# Side-chain substitutions in a nanobody against a Collinsella transcriptional regulator

The surface covered by this nanobody was made of short stretches of helix and their neighboring loops, with small and hydrophobic side chains lying among lysines and acidic residues. It belonged to a transcriptional regulator from Collinsella, and the sequence used may be only one domain of that protein.

Target: MAFTETLKAVMDAKNLRSVDITSDEITAPYLSRLLKGKVKEPTWQKALVIINSLDMTVDEFCDLEAKLNAKHDSTTQDKEE

Starting nanobody: QVQLVESGGGLVQAGGSLRLSCAVSGRTSLAFALGWFRQAPGKEREFVAGIELVLEITYVADSAKGRFTISRDNAKNSVYLQMDSLKPEDTALYYCAAAARLLGIDPYSPSDYDYWGQGTQVTVSS

Computed backbone of the complex, before any changes:
């Protein structure tokens, strides 16, 4: 959930398409399944390849994932405002 | 390489409005944040407004608060600066800039932006 949602957010914000992510290790069919939620979590090696294709470091991706997850939890935790 | 092309500048009377646009192209995966800077003749380049693209966090310089609004149109890969209540002091060459990293940047500092456009002139007559 968190990896795929973060991936989608980054692709949207940076105006990236699947073709910008695919490679020998990340095939178009694999990426399609991942984006559709049919892959629960990528393997560590696939995750690293994907993050690198976004021109991000692992630290940047994880920081963004945490912030996006906190934003999502905030909505379900009921802000007084 | 990230390419940034500014447009929307011009001559306007004090109190008027302009909308600047910044079109982003090239290797757009490199851009994490966009900023607007301006430089008047004989002065140093100064921050006006910026936006972090994923979380959509905005920053506005004190001199522009309440008058300028930054926004983006993701479908057009563009960022806009709406400038209202313009003053002659706002006369400057306005630049769009992109930061190629997410962590450890000062959004107010021009040295933390890696890619720059050519600028669009804004002239506010009294």
């Amino acid at each position: 959930m968190a990896f795929t949602e973060t991936l989608k957010a980054v692709m949207d914000a940076k105006n990236l398409r699947s073709v910008d992510i695919t490679s020998d290790e990340i095939t178009a069919p694999y990426l399609s399944r991942l984006l559709k939620g049919k892959v629960k979590e990528p393997t560590w090696q696939k995750a690293l390849v994907i993050i690198n294709s976004l021109d991000m470091t692992v630290d940047e991706f994880c920081d963004l994932e945490a912030k996006l997850n906190a934003k999502h939890d905030s909505t379900t935790q009921d802000k007084e405002e | 390489q990230v390419q940034l092309v500014e447009s929307g500048g011009g001559l306007v009377q004090a109190g008027g409005s302009l909308r600047l646009s910044c079109a982003v192209s090239g290797r757009t995966s490199l851009a994490f944040a966009l900023g607007w800077f301006r430089q008047a003749p004989g002065k140093e380049r100064e921050f006006v407004a910026g936006i972090e693209l994923v979380l959509e966090i905005t920053y506005v310089a004190d001199s522009a608060k309440g008058r300028f609004t930054i926004s983006r149109d993701n479908a057009k890969n563009s960022v806009y600066l709406q400038m209202d209540s313009l003053k002659p002091e706002d006369t400057a060459l306005y630049y769009c800039a992109a930061a190629a990293r997410l962590l450890g940047i000062d959004p107010y500092s021009p040295s933390d932006y890696d890619y720059w456009g050519q600028g669009t002139q804004v002239t506010v007559s009294s």

Nothing was measured in a lab: the structures and the effect of every change were computed. Residues are numbered sequentially along each chain, without an antibody numbering scheme.

At the start, the nanobody's CDR1 loop lay against target K14, L16, D55, M56 and E60. CDR2 covered target A9, A13, L64, K67 and L68, while CDR3 reached D59, E60, D63 and L64. At each step, a script made substitutions in the best design so far, and the variant was compared with that design.

## Step 1: S29V and L102I

S29, in CDR1, hydrogen-bonded to target D55 and, through its backbone, to K14, while resting against L16. L102, in CDR3, lay against target E60 and L64 and made a backbone hydrogen bond to E60. With valine and isoleucine in their places, the nanobody was predicted to bind far worse, and the starting design stayed.

The variant could not be placed reliably on the target. Valine lacks serine's hydroxyl, and both new residues branch close to the backbone, so either could have disturbed the fit.

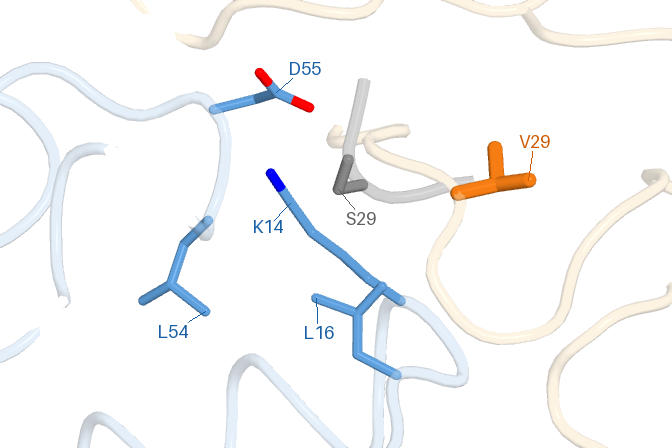
S29V laid onto the earlier design's pose, with the old side chain in gray, the new one in orange and target K14, L16, L54 and D55 in blue. These views use one predicted model apiece and draw its polar contacts as dashes; the text goes by what most predictions agree on, which may be fewer bonds.

## Step 2: S29G and L30Y

Here S29 became glycine, and its neighbor L30, which leaned on target D55, became tyrosine. Computed binding fell sharply, and the pair was dropped.

No dependable pose emerged. Glycine cannot offer D55 a side-chain hydrogen bond and makes a loop more flexible, while tyrosine adds bulk next door. Either may have unsettled CDR1.

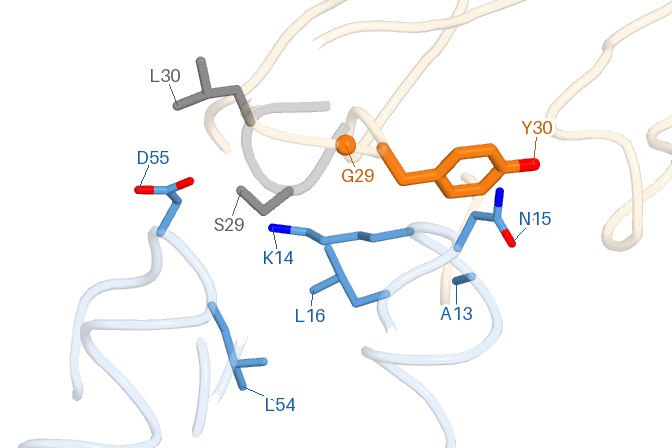
S29G and L30Y laid onto the earlier design's pose, near target K14, L16 and D55.

## Step 3: A31T, A33I and L53V

In CDR1, A31 only grazed target K14, and A33 had no lasting contact with the target. L53, in CDR2, just brushed target A13. This variant was predicted to bind better, and all three substitutions were carried forward.

T31 and I33 remained as peripheral as the alanines, but V53 settled against A13. A side chain that branches near the backbone may suit that small hydrophobic spot, although the credit could not be divided among the three changes.

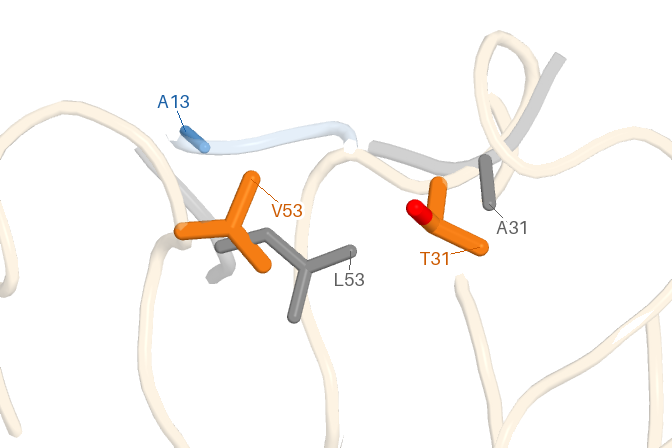
L53V and A31T, shown with target A13.

## Step 4: T28I and V53I

T28, in CDR1, hydrogen-bonded to the backbone of target K14, and V53 sat against target A13. When both became isoleucine, computed binding went up, giving a new best design so far.

I28 lost the hydrogen bond and only skimmed K14, while I53 kept the contact with A13. The contacts did not explain the gain, though isoleucine's extra carbon may have filled the space at 53 more fully.

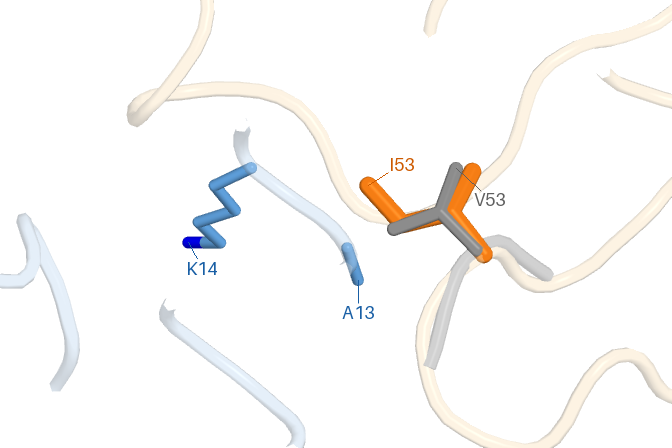
V53I beside target A13 and K14.

## Step 5: F32W and I53T

F32, in CDR1, rested on target M56 and E60, and I53 covered target A13. Tryptophan and threonine in these positions were predicted to bind much worse and were discarded.

The complex had no trustworthy arrangement. The larger ring may have been crowded, or threonine's hydroxyl may have been a poor partner for an alanine methyl group.

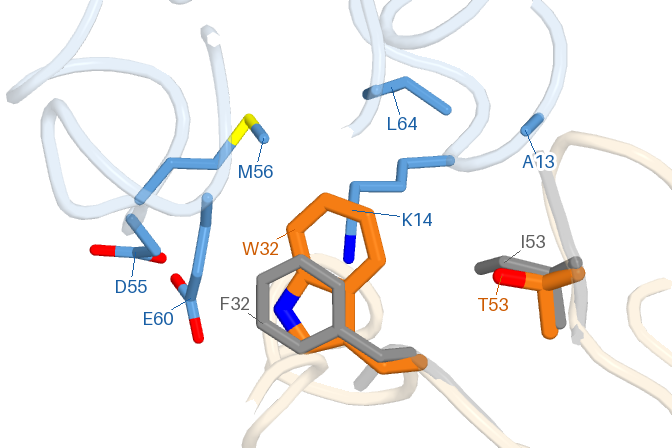
F32W and I53T with target A13, M56 and E60.

## Step 6: L30F, F32Y and I53V

The nanobody's L30 touched target D55, F32 touched M56 and E60, and I53 touched A13. Replacing the three brought a large drop in computed binding, so the step 4 design remained.

F30 reached target K14 as well as D55, and Y32 added a hydrogen bond to E60. However, V53 now hardly met A13, and the unchanged S29 lost target L16. The bigger rings may have shifted CDR1, at a cost the new contacts did not repay.

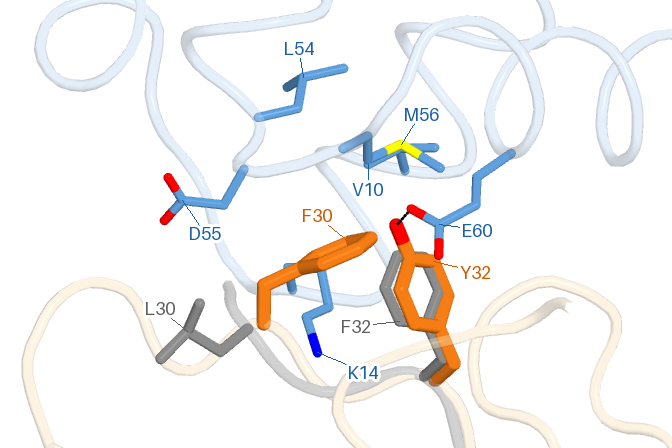
F32Y and L30F among target K14, D55, M56 and E60.

## Step 7: I28L, L30F and V54M

I28 was at the fringe of target K14, and L30 lay against D55. V54, in CDR2, nestled among target A9, V10, A13 and L64. The variant was predicted to bind far worse and was set aside.

L28 made firmer contact with K14, F30 stayed on D55, and framework N77 gained a hydrogen bond to target N15. M54, though, lost A9. Long, flexible methionine may fit this patch less well than compact valine, but F30 was also a suspect.

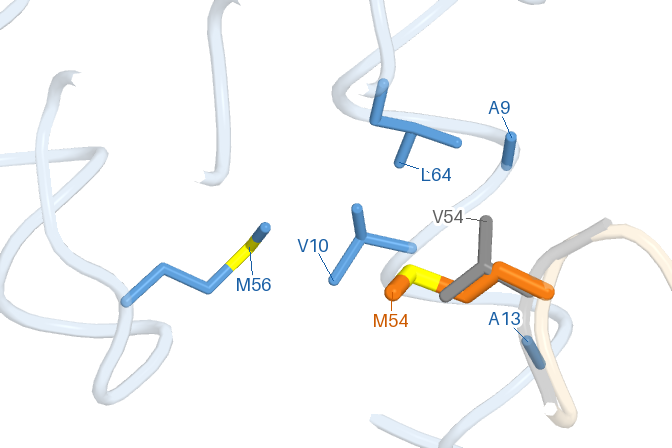
V54M with target A9, V10, A13, M56 and L64.

## Step 8: S29Y and L103K

S29 was tucked between target K14, L16 and D55, and L103, in CDR3, lay across target D59, E60 and D63. With tyrosine and lysine, computed binding went down steeply, and neither was kept.

No reliable pose was found. Lysine might seem a natural partner for an acidic patch, but any benefit could have been hidden by the large ring replacing serine.

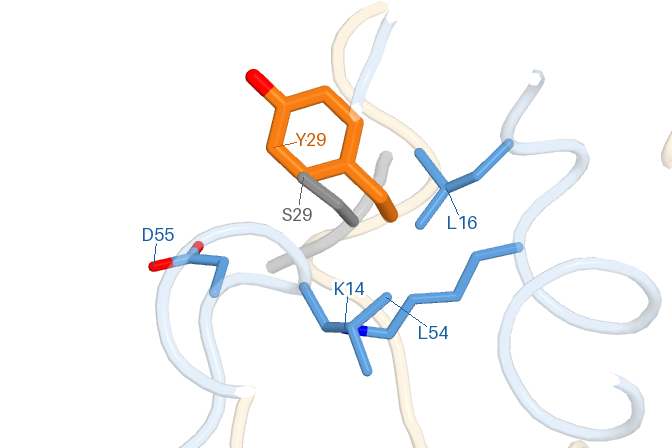
S29Y near target K14, L16, L54 and D55.

## Step 9: R27S, V54L and L103F

R27, in CDR1, formed a salt bridge with target D55. V54 occupied the patch around target V10 and A13, and L103 covered D59, E60 and D63. This combination was predicted to bind much worse and went no further.

Its position on the target was uncertain. Serine cannot supply the salt bridge, and the other two substitutions enlarged residues that were already in contact. Any of these could have been responsible.

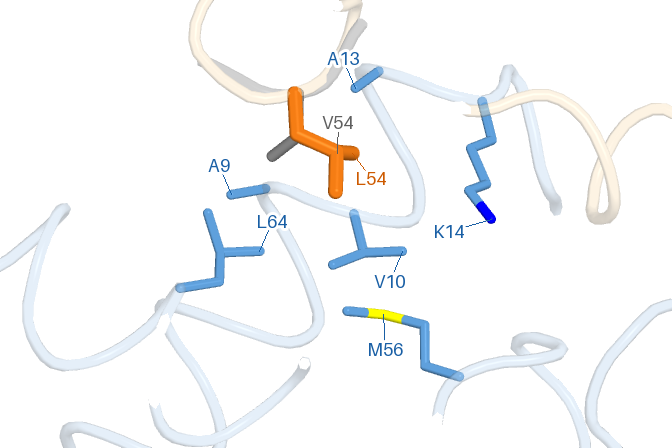
V54L amid target A9, V10, A13 and L64.

## Step 10: F32W and L102W

F32 and L102 both met target E60, with F32 also on M56 and L102 on L64. Making both tryptophan lowered computed binding greatly, and the best design so far was unchanged.

There was no convincing pose to inspect. Two bulky rings converging on the same part of the target probably needed more room than it offered.

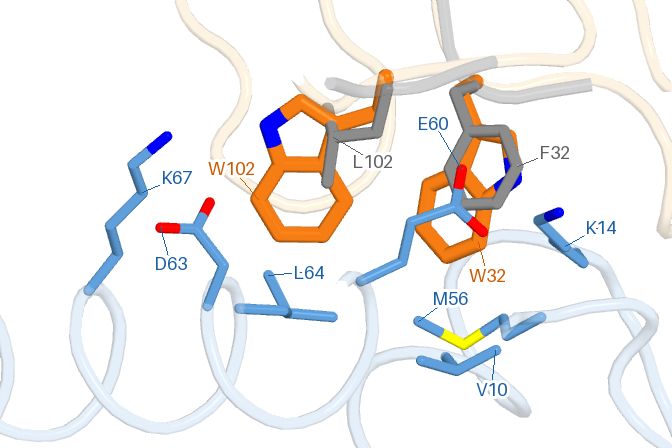
F32W and L102W with target M56, E60, D63, L64 and K67.

## Step 11: T31D and R101Y

T31 made only a glancing contact with target K14, as did R101, in CDR3, with target E60. The variant with aspartate and tyrosine was predicted to bind far worse and was rejected.

It had no dependable placement, which such faint contacts did not explain. One possibility is charge, since both substitutions made the nanobody more negative opposite a surface rich in acids.

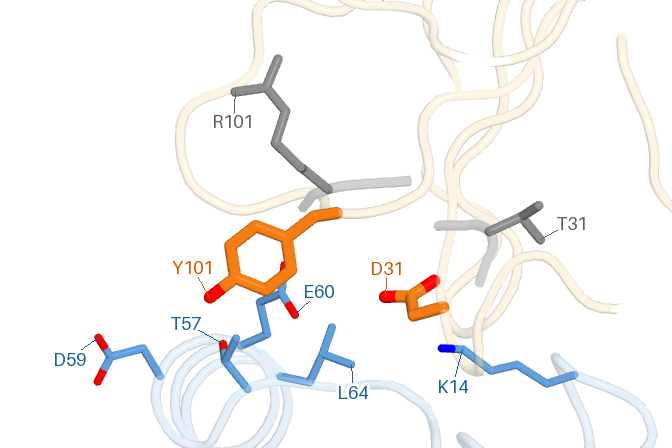
T31D and R101Y laid onto the earlier design's pose, near target K14, D59 and E60.

## Step 12: I53L and L103I

This step exchanged isomers at I53, which sat on target A13, and L103, which spanned target D59, E60 and D63. Computed binding went down, though less severely than in the preceding step, and the substitutions were not retained.

L53 scarcely reached A13, just as in the starting design, and I103 lost D59. Size and hydrophobicity were unchanged, so the position of the branch probably mattered at one or both sites.

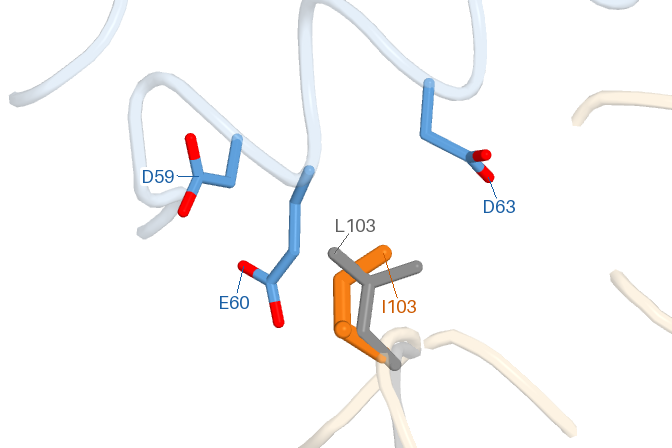
L103I beside target D59, E60 and D63.

## Step 13: I28E and L30H

I28 lightly touched target K14, and L30 rested against target D55. With glutamate and histidine there, the nanobody was predicted to bind much worse, so the step 4 design stood.

E28 found no stable partner despite the nearby lysine, and H30 only grazed D55. S29 lost its packing against target L16 and D55, although framework N74 gained a backbone hydrogen bond to target N15. Polar residues on either side of S29 seem to have loosened its seating.

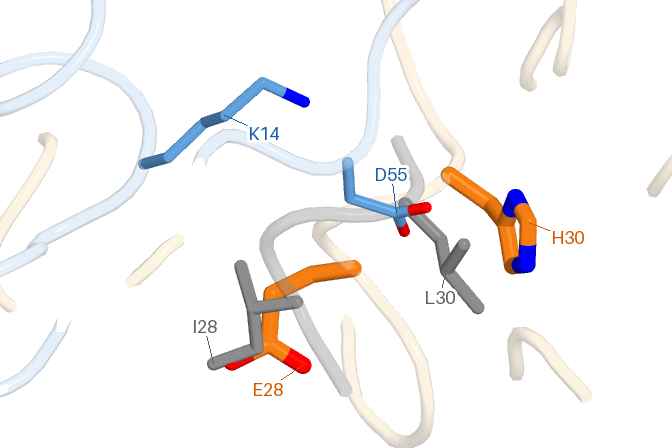
L30H and I28E with target K14 and D55.

## Step 14: S29H, F32Y and E52L

S29 hydrogen-bonded to target K14 and D55, F32 lay on M56 and E60, and E52, in CDR2, just reached L64. Computed binding dropped a long way, and all three substitutions were left behind.

L52 settled against target L64 and K67, Y32 hydrogen-bonded to E60, and framework R72 gained a salt bridge to target D12. But H29 held only K14, the nanobody's R27 and L30 both lost D55, and I53 lost A13. Histidine may have been too large for the serine's place, pushing CDR1 away from D55.

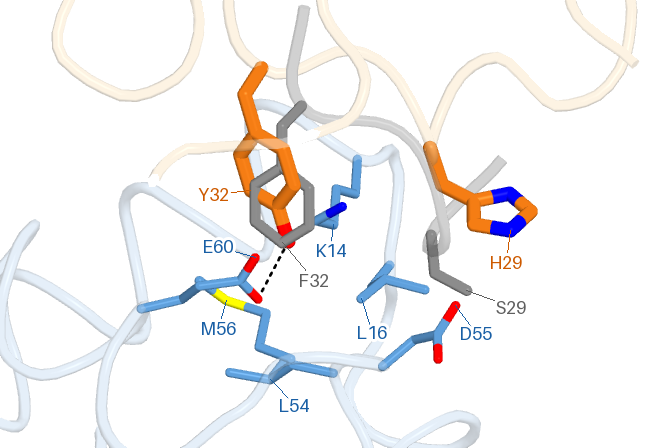
F32Y and S29H among target K14, L16, D55, M56 and E60.

## Step 15: L30D and E52I

L30 lay against target D55, while E52 had a marginal contact with target L64. Aspartate and isoleucine at these positions were predicted to bind far worse and were not adopted.

No pose could be trusted. D30 would put a negative charge beside D55, making repulsion a plausible cause, but the effect of I52 could not be separated.

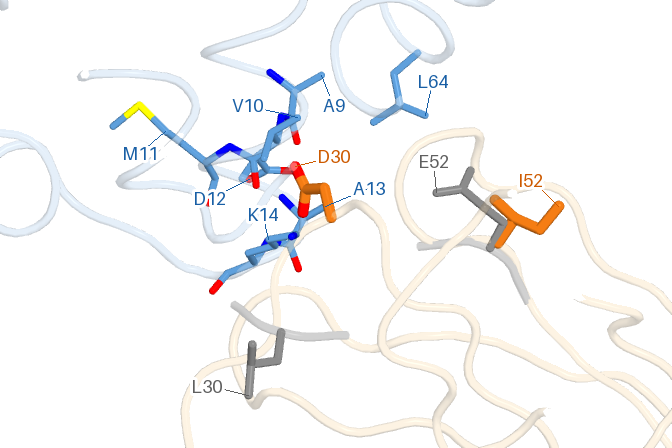
L30D and E52I laid onto the earlier design's pose, with target residues including A13, K14 and L64.

## Step 16: I28T and L55I

I28 skimmed target K14, and the nanobody's L55, in CDR2, lay along target L64, K67 and L68. Computed binding went up, and this variant became the best design so far.

The restored T28 again hydrogen-bonded to the backbone of K14. I55 kept leucine's partners, and I53 now reached K14 as well as A13. The recovered bond and snugger CDR2 packing may both have helped. In hindsight, the gain in step 4 more likely came from I53 than from I28.

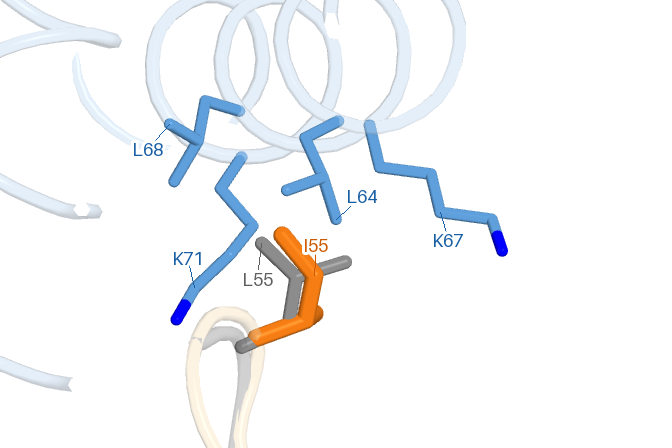
L55I alongside target L64, K67, L68 and K71.

## Step 17: F32V and R101D

F32 now touched target K14, M56 and E60, and R101 sat at the edge of E60. The variant was predicted to bind worse, and the step 16 design was kept.

V32 made no lasting contact, apparently being too short to reach the ring's partners. D101 placed a negative charge near E60. Both lost packing and repulsion probably contributed.

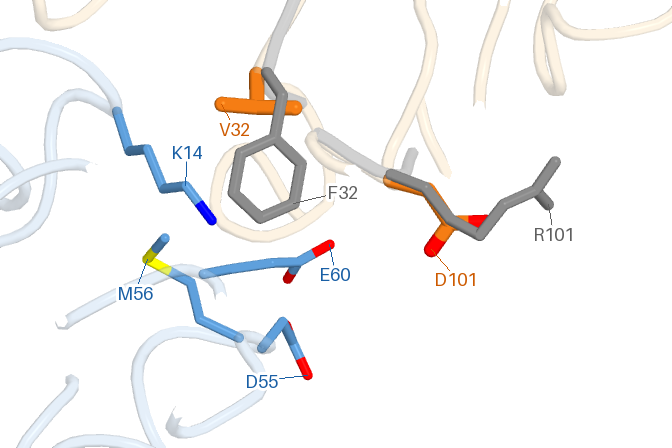
F32V and R101D with target K14, D55, M56 and E60.

## Step 18: R27S and L102R

R27 held the salt bridge to target D55, and L102 lay against target E60 and L64. With serine and arginine, computed binding fell heavily, and the pair was discarded.

The nanobody could not be positioned with any certainty. Arginine at 102 might have paired with nearby acids, but it would also bring charge next to hydrophobic L64, and the salt bridge from 27 was gone too.

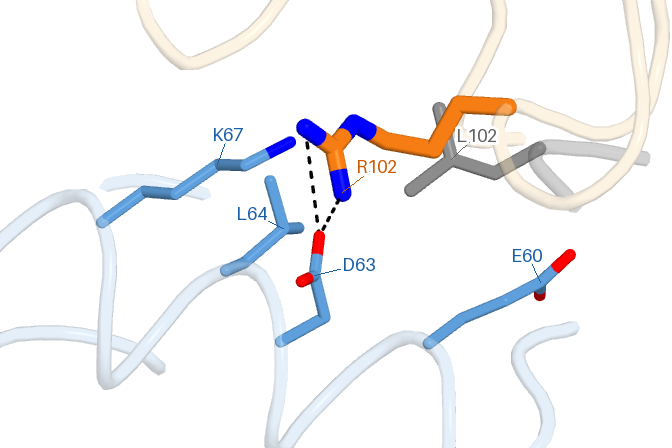
L102R near target E60, D63, L64 and K67.

## Step 19: F32Y and L102W

F32 met target K14, M56 and E60, while L102 met L64 and made its backbone hydrogen bond to E60. Tyrosine and tryptophan were predicted to bind much worse and were not carried forward.

Y32 kept K14 and M56 but lost E60. W102 left E60 and L64 for target D63 and K67, hydrogen-bonding to D63. The large ring probably could not fit where leucine had, and its new contacts apparently did not compensate.

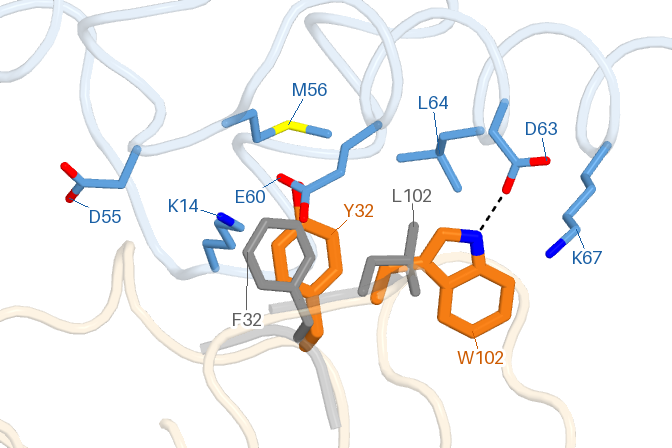
F32Y and L102W among target K14, M56, E60, D63, L64 and K67.

## The resulting design

The best design overall came from step 16. It differed from the start by A31T, A33I, L53I and L55I, was predicted to bind far better, and had a confidently modelled interface.

Final nanobody: QVQLVESGGGLVQAGGSLRLSCAVSGRTSLTFILGWFRQAPGKEREFVAGIEIVIEITYVADSAKGRFTISRDNAKNSVYLQMDSLKPEDTALYYCAAAARLLGIDPYSPSDYDYWGQGTQVTVSS

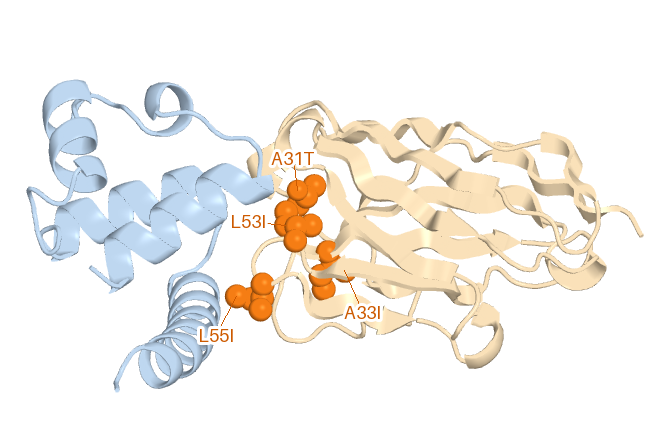
The final complex, with the target in pale blue, the nanobody in pale orange and side chains that differ from the start as orange spheres.

## What this target wants from a binder

Every step changed several residues, so preferences at single positions remain inferences. In CDR1, the predictions favored a positive R27 for target D55, a hydroxyl at T28 for the K14 backbone, a small hydrogen-bonding S29 between K14 and D55, and leucine at 30. At 32 they favored phenylalanine over both larger rings and valine.

In CDR2, they favored branched hydrophobic side chains: I53 on target A13 and K14, compact V54 among A9, V10, A13 and L64, and I55 along L64, K67 and L68. In CDR3, leucines at 102 and 103 were preferred against the helix carrying D59, E60, D63 and L64. Framework R72, N74 and N77 met target A13, D12 and N15, respectively, and were never varied.

The predictions argued against extra bulk at nanobody positions 29, 30, 32, 54 and 102, against acidic side chains facing target D55 or E60, and against giving up the R27 salt bridge. New hydrogen bonds often came with lower computed binding when existing packing was lost. Overall, the predictions favored preserving the polar contacts around target K14 and D55 while making small adjustments to hydrophobic shape in CDR2.